Side-chain substitutions in a minibinder against an Actinomycetes Nudix hydrolase domain-containing protein

The surface this binder covers is a patch of beta strands bearing aromatic and charged side chains, bordered by loops, one of them strongly acidic. It belongs to a Nudix hydrolase domain-containing protein from Actinomycetes. Every structure and binding outcome here is computed, and none comes from a measurement.

Target sequence: MNALPLREAARAVVLDAHQRVLLLCYEESDGFWATPGGSLEPGEDHLAALLRELGEELGIEERDVELGAQLAERSSKHAVGGHEVCQVERYYLARFAPEDIDTSHASQSDNIRCYRWWTLHELQTTHATIYPVGLGDLITSILSSGPPRRPVVLG

Starting binder, 87 residues: SAAEKYAEIFIERVKNGEDAFEVFNELKQKMSEGEFEQYRKILKEKIKGDPDARKILREVRRSGNPDYSEDFKDFLEEVVEYMYLSR

Folding the sequences together gives this model.
């Protein structure tokens, strides 16, 4: 029996100077909110994929993005195009100024409805669906103790 | 496949205004455990490709009806997670 094919993704925990996190809304506001990012293309490493996704989703130029440590990893199994895969997602700290977002230069392939900077309090009290699960606790830990020495395994 | 036919029937009936929980339960009763598992996988894929079905199911999930079965609640969450993981 063969192991499931691996599908990899890179996602960003983008923090601003006010300790807010950037989330994208995919669908109407009642759908879900998620960290920016997406799957790797053939030949990409995680950081290349992340920079490309930030440009596609938000129009951010690579030179304006400060990439930091890998904060977390999440694994799951699911079907893509009728074929089951093992998906591994890596979450990286990133920083850029809110004014560097330029959706006029984004290449709207993802049906992003909006973006929003969320405070930690808003994340902790919202009824909205937020991905990744555990994002609020992760951010709390980063703000109190800095990026973890080893990536956190998210559930 | 039978699972694919039931997934198509679910989407058609729900888009025609039938109650999603009732349709889901009715179709579940017609499938073996293995067929039902495959049905859910196929259905998530079809919902992903159908904006009208997605909107209906999002509203159903938002309602939060406490009388929904665990299977149906789990399925509604699986759909949203599938949308996220597919990016």
């Amino acid at each position: 029996m063969n192991a499931l094919p691996l599908r990899e993704a890179a996602r960003a925990v983008v923090l601003d100077a006010h300790q807010r996190v950037l989330l994208l809304c995919y669908e109407e506001s009642d759908g879900f909110w998620a960290t920016p990012g997406g799957s790797l293309e053939p030949g990409e490493d995680h950081l290349a994929a992340l920079l490309r996704e930030l440009g596609e989703e938000l129009g951010i130029e690579e030179r304006d993005v400060e990439l930091g440590a890998q904060l977390a990893e999440r694994s799951s199994k699911h079907a893509v195009g009728g074929h089951e895969v093992c998906q591994v997602e890596r979450y990286y700290l990133a920083r850029f100024a809110p004014e560097d977002i330029d959706t006029s230069h984004a290449s709207q392939s993802d049906n992003i409805r909006c973006y929003r900077w969320w405070t930690l309090h808003e994340l902790q009290t919202t009824h909205a669906t937020i991905y990744p699960v555990g994002l609020g606790d992760l951010i709390t830990s980063i703000l109190s103790s800095g990026p973890p020495r080893r990536p956190v395994v998210l559930g | 496949s039978a699972a694919e036919k039931y997934a198509e029937i679910f989407i058609e009936r729900v888009k025609n205004g039938e109650d999603a929980f009732e349709v889901f339960n009715e179709l579940k009763q017609k499938m073996s455990e293995g067929e039902f598992e495959q049905y859910r996988k196929i259905l998530k894929e079809k919902i992903k490709g159908d904006p009208d079905a997605r909107k209906i199911l999002r509203e159903v999930r938002r309602s939060g009806n406490p009388d929904y079965s665990e299977d149906f609640k789990d399925f509604l969450e699986e759909v949203v997670e599938y949308m996220y993981l597919s990016r």

The binder's helix 5 lies against the strands, around target Arg11, Phe32 and His78 and the nearby loop residue Tyr131. Helix 4 faces the acidic loop, target Glu27 to Asp30, and helix 3 reaches target Glu84. Each trial modifies the current lead, initially the starting binder, and is compared with it.

Trial 1. The helix 5 pair p.Val80Pro/p.Met83Leu is predicted to impair binding severely. Both original residues pack against target Phe32, and binder Val80 also meets target Tyr131. The variant cannot be placed reliably on the target. Proline lacks the backbone NH that a helix uses, making it the likelier cause, though this trial does not separate the two.

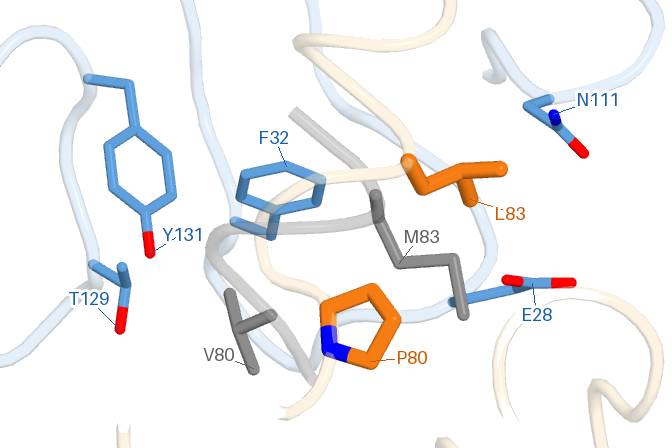
Binder p.Val80Pro/p.Met83Leu near target Phe32 and Tyr131, with old side chains gray, new ones orange and target residues blue. In every panel, a dashed line is a polar contact in that particular model; only those that persist from model to model count as bonds in the text.

Trial 2. With p.Arg58Leu in helix 4, the design is predicted to bind far more tightly and becomes the current lead. A salt bridge to target Glu27 gives way to packing against the same residue. Binder Glu59 and Arg61 gain hydrogen bonds to target Ser29 and the Gly31 backbone, respectively, and binder Glu45 now touches target Gly81. Exposed salt bridges often contribute little, and the shorter leucine may let the helix settle against the loop.

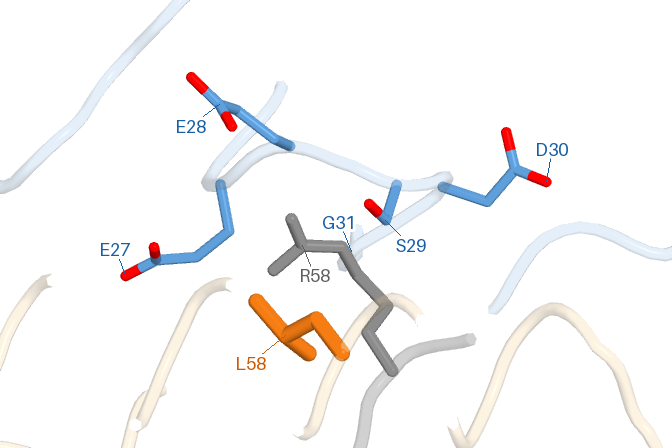
Binder p.Arg58Leu beside target Glu27 to Gly31.

Trial 3. Much weaker binding is predicted for p.Glu81Tyr/p.Leu85Ser in helix 5. In the current lead, Glu81 forms a salt bridge with target Arg74 and contacts Tyr131, while binder Leu85 rests on target His78. No dependable pose emerges for the variant. Losing the charge, the hydrophobic bulk or both could be responsible.

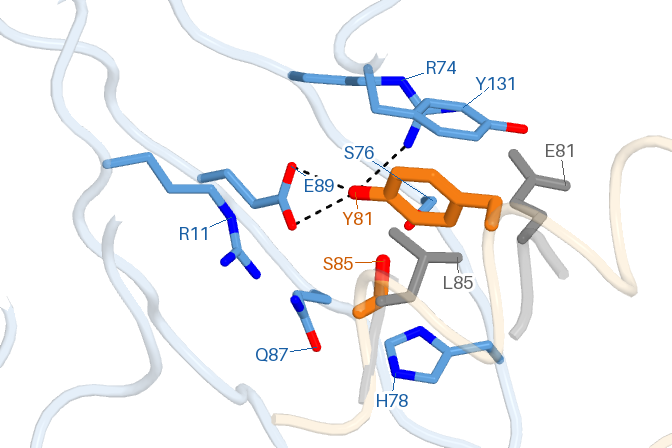
Binder p.Glu81Tyr/p.Leu85Ser with target Arg74, His78 and Tyr131.

Trial 4. Combining p.Arg62Met/p.Glu81Pro/p.Arg87Val is predicted to impair binding greatly. Binder Arg62 normally lies against target Ser29 and Asp30, and the terminal Arg87 hydrogen-bonds to target Tyr26 and the Thr35 and Gly37 backbones. Valine cannot make those side-chain bonds, and Pro81 removes the charge facing target Arg74 while probably straining helix 5. The pose is uncertain, and blame cannot be divided.

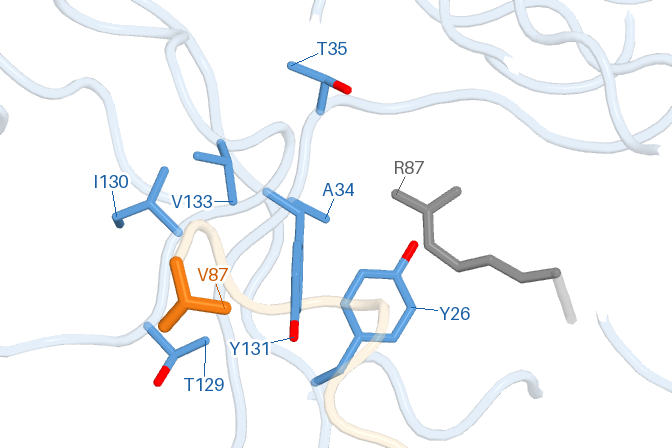
Binder p.Arg87Val, overlaid on the earlier design's pose, near target Tyr26 and Thr35.

Trial 5. Predicted binding is essentially unchanged by p.Ser32Thr, so the current lead stays. Neither serine nor threonine makes lasting contact with the target from this binder loop.

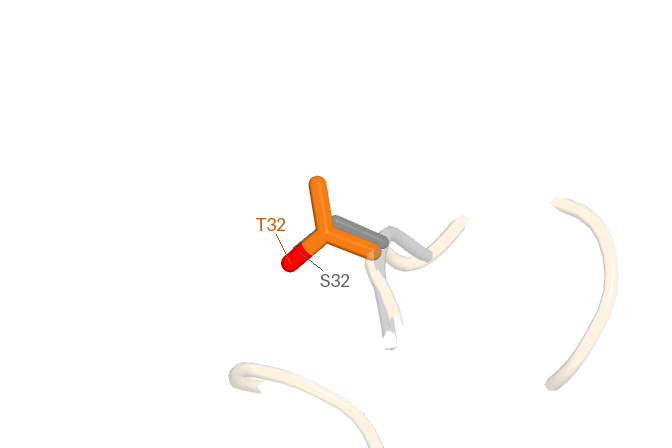
Binder p.Ser32Thr, with no target residue close enough to draw.

Trial 6. The substitution p.Ser63Ala is predicted to be neutral and is not kept. Although the position is in helix 4, neither small side chain engages the target consistently.

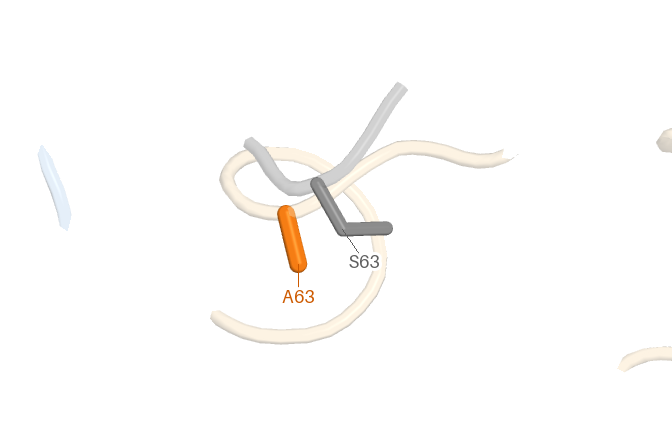
Binder p.Ser63Ala, with no target residue within drawing range.

Trial 7. On its own, p.Arg62Met in helix 4 is predicted to impair binding. Arginine packs against target Ser29 and Asp30, whereas methionine only grazes Asp30, and binder Glu59 loses its hydrogen bond to target Ser29. Methionine is long and flexible but uncharged, which suggests that positive charge helps beside this acidic loop.

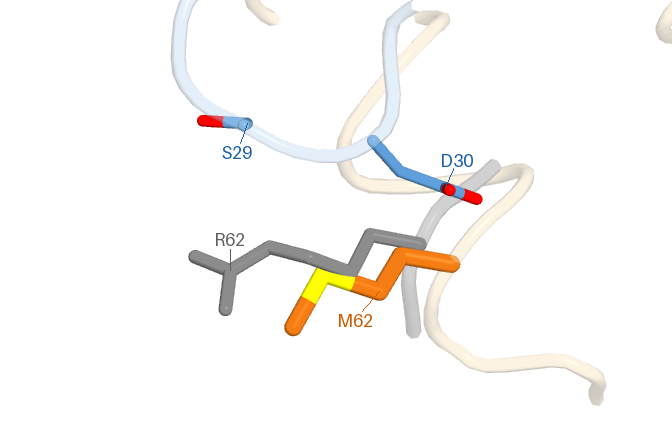
Binder p.Arg62Met beside target Ser29 and Asp30.

Trial 8. The variant p.Lys41Arg/p.Tyr84Asn/p.Arg87Tyr is predicted to bind far more weakly. Binder Tyr84, in helix 5, sits among target Arg11, Phe32, Ala34 and Tyr131, a space asparagine probably fills poorly. However, the helix 3 salt bridge to target Glu84 and the bonds of binder Arg87 are also at stake, and there is no trustworthy pose to show which matters.

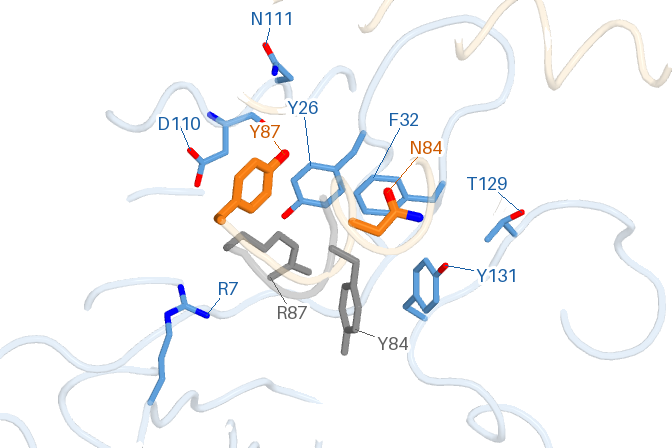
Binder p.Tyr84Asn/p.Arg87Tyr, overlaid on the earlier design's pose, near target Tyr26, Phe32 and Tyr131.

Trial 9. Together, p.Ile42Val/p.Glu59Asp/p.Tyr84His are predicted to improve binding, and all three enter the current lead. Binder His84 keeps an aromatic ring against target Arg11, Phe32 and Tyr131, but gives up tyrosine's Ala34 contact and its hydrogen bonds to Arg11 and Tyr91. Binder Asp59 retains the bond to target Ser29, and position 42 in helix 3 stays out of steady contact. These contacts do not explain the gain, and no single substitution can claim it.

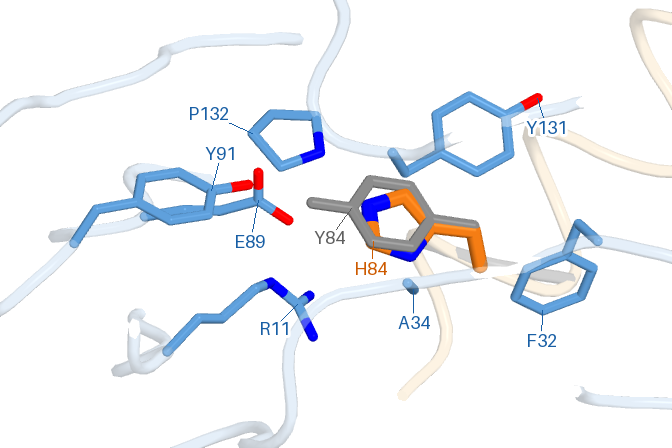
Binder p.Tyr84His among target Arg11, Phe32, Tyr91 and Tyr131.

Trial 10. With p.Lys55Arg/p.Leu85Ala, the design is predicted to bind more weakly. In helix 4, Lys55 packs against target Glu28, which arginine merely brushes. Binder Ala85 keeps its backbone hydrogen bonds to target Arg7 and Gln87, but neighbouring His84 loses contact with target Arg11. Looser packing at either site may outweigh the contacts gained elsewhere.

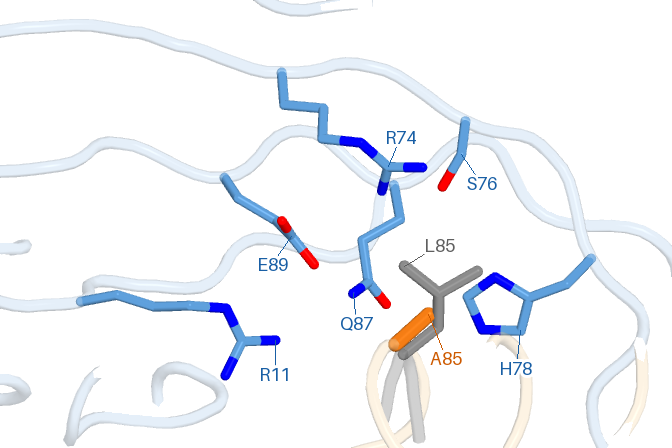
Binder p.Leu85Ala near target Arg11, His78 and Gln87.

Trial 11. A large loss of binding is predicted for p.Arg61Tyr in helix 4. Tyrosine preserves the hydrogen bond to target Thr129 but not those to the Asp30 and Gly31 backbones, and binder Lys55 and Arg87 lose some packing too. Arginine can donate several hydrogen bonds at once, and probably ties the two target loops together as one hydroxyl cannot.

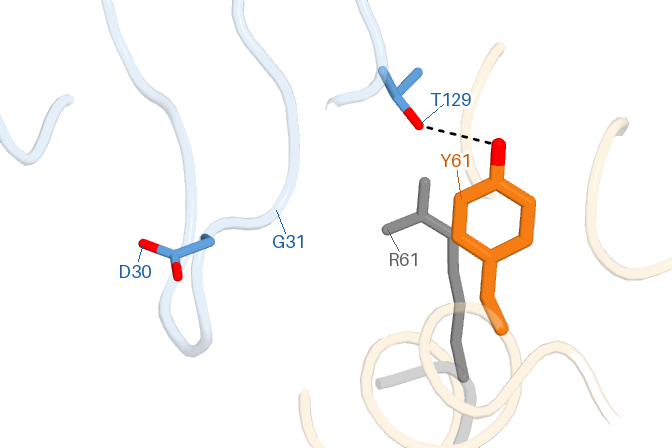
Binder p.Arg61Tyr with target Asp30, Gly31 and Thr129.

Trial 12. The set p.Glu45Gly/p.Leu58Gln/p.Tyr82Glu, spanning helices 3 to 5, is predicted to impair binding sharply. Glycine forfeits the hydrogen bonds to the target Gly81 and Gly82 backbones. Glutamine loses the packing on target Glu27, and binder Arg61 lets go of the loop backbone. Glutamate still bonds to the target Ala79 backbone but lacks the ring's packing on His78 and Ala79. Any of these losses could contribute.

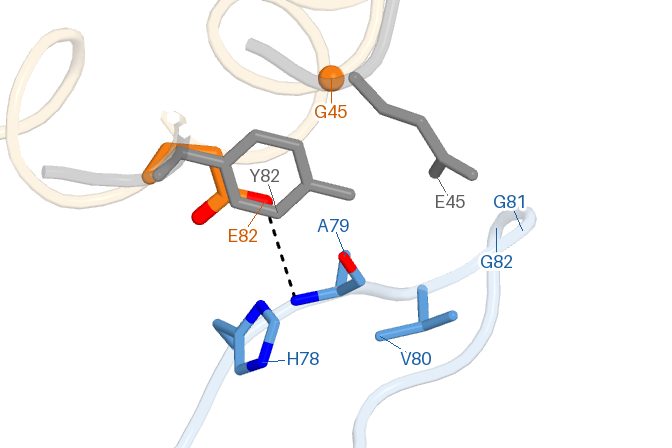
Binder p.Glu45Gly/p.Tyr82Glu along target His78 to Gly82.

Trial 13. Carrying p.Leu58Ala/p.Asp59Trp in helix 4, the binder is predicted to bind much more weakly. The original residues contact target Glu27 and Ser29, while the variant finds no convincing placement. Alanine may be too small to pack there, or tryptophan too bulky for a site that holds a short polar group.

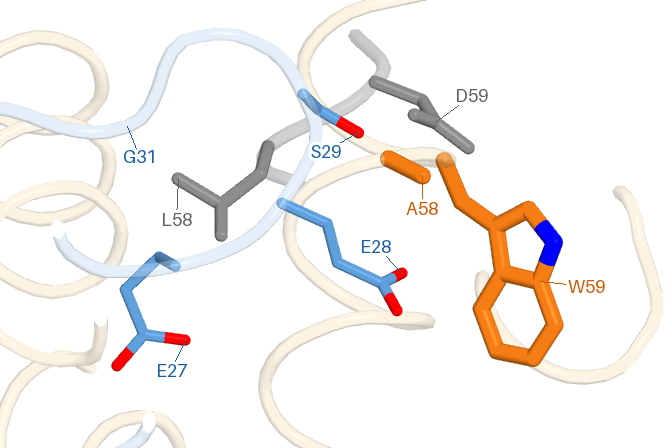
Binder p.Leu58Ala/p.Asp59Trp, overlaid on the earlier design's pose, near target Glu27 and Ser29.

Trial 14. The single substitution p.Val80Thr in helix 5 is predicted to impair binding severely. Binder Val80 rests on target Phe32, and with threonine the complex is no longer modelled with confidence. The two side chains have nearly the same shape, so the likely problem is a hydroxyl in place of a methyl at a hydrophobic contact.

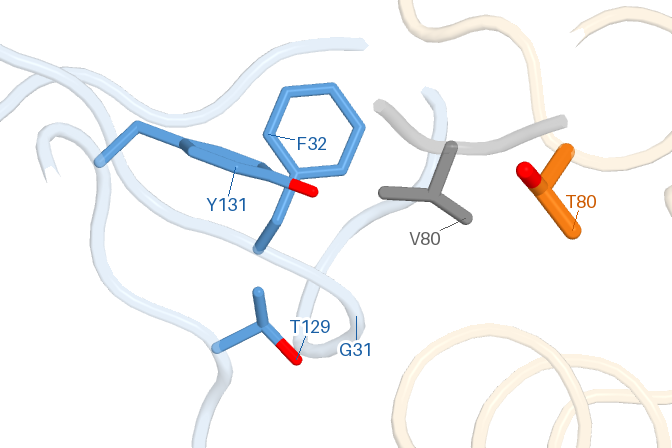
Binder p.Val80Thr beside target Phe32 and Tyr131.

Trial 15. For p.Met83Leu/p.Arg87Lys, predicted binding is about the same, and the current lead stands. Leucine reproduces methionine's packing on target Glu27 and Phe32, which further implicates proline in trial 1. The terminal lysine still lies against target Tyr26, drops several hydrogen bonds, and forms a salt bridge with target Asp110 instead of Glu57. Either long cation seems able to find an acidic partner.

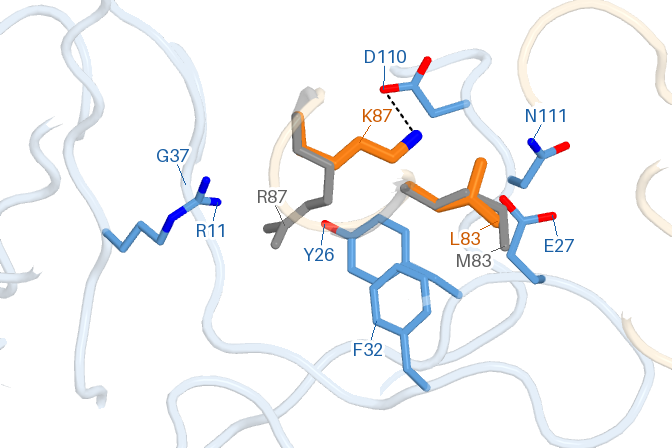
Binder p.Met83Leu/p.Arg87Lys with target Tyr26, Glu27, Phe32 and Asp110.

Trial 16. The combination p.Lys41Met/p.Asp59Asn/p.Arg62Pro is predicted to bind far more weakly. Binder Met41 trades a glancing contact with target Glu84 for packing on Ala79 and Gly82, and binder Asn59 adds a bond to the target Glu28 backbone. However, Pro62 loses hold of target Ser29 and Asp30, and binder Glu45 loses its bonds to target Gly81 and Gly82. Proline in helix 4 is a plausible cause, though it is not isolated.

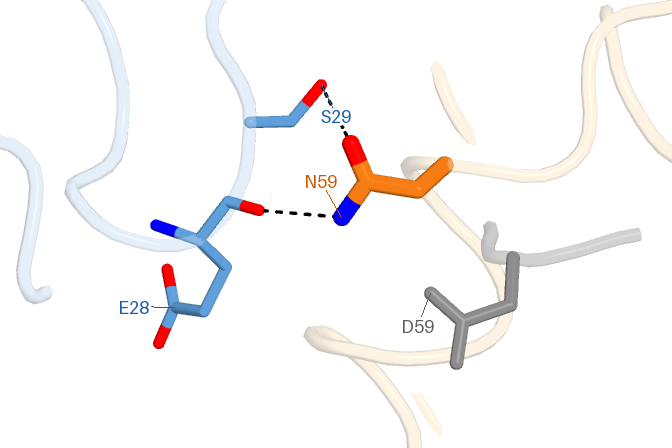
Binder p.Asp59Asn beside target Glu28 and Ser29.

Trial 17. The pair p.Arg62Lys/p.Ser86Met is predicted to improve binding and is carried forward. Lysine preserves the positive charge and the packing on target Ser29 and Asp30. At the end of helix 5, Met86 keeps the backbone bond to target Arg7 and adds packing on target Arg7 and Val80, the latter now also touched by binder Glu45. The extra nonpolar contact could explain the gain, but neither substitution is tested alone.

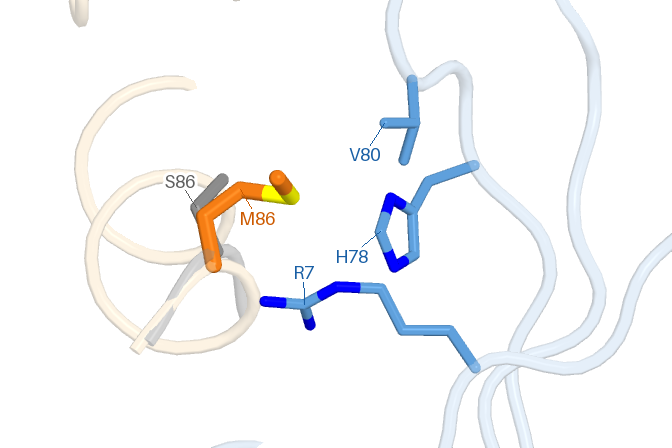
Binder p.Ser86Met with target Arg7, His78 and Val80.

The best design overall carries p.Ile42Val/p.Arg58Leu/p.Glu59Asp/p.Arg62Lys/p.Tyr84His/p.Ser86Met and is predicted to bind far more tightly than the starting binder.

Final sequence: SAAEKYAEIFIERVKNGEDAFEVFNELKQKMSEGEFEQYRKVLKEKIKGDPDARKILLDVRKSGNPDYSEDFKDFLEEVVEYMHLMR

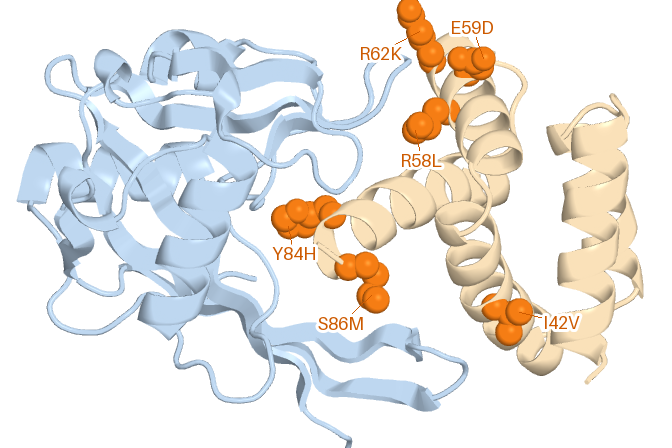
The final complex, with the target pale blue, the binder pale orange and side chains that differ from the start as orange spheres.

On binder helix 5, the predictions favor nonpolar side chains against target Phe32: valine at 80, and methionine or leucine at 83. The best design also has glutamate at 81 for target Arg74, rings at 82 and 84, and hydrophobic bulk at 85 and 86, followed by a long cation at 87. Those preferences are less certain than the one for Val80, because they come from combined substitutions, as does the case for helix 3 Glu45 bonding to the target backbone.

On helix 4, the predictions favor leucine at 58, a short hydrogen-bonding residue at 59, arginine at 61 and a positive charge at 62. The acidic loop therefore does not call for a cation at every position facing it. The predictions argue against proline in either helix, a polar group at binder position 80, and replacing Arg61 with a side chain that cannot bond to both target loops.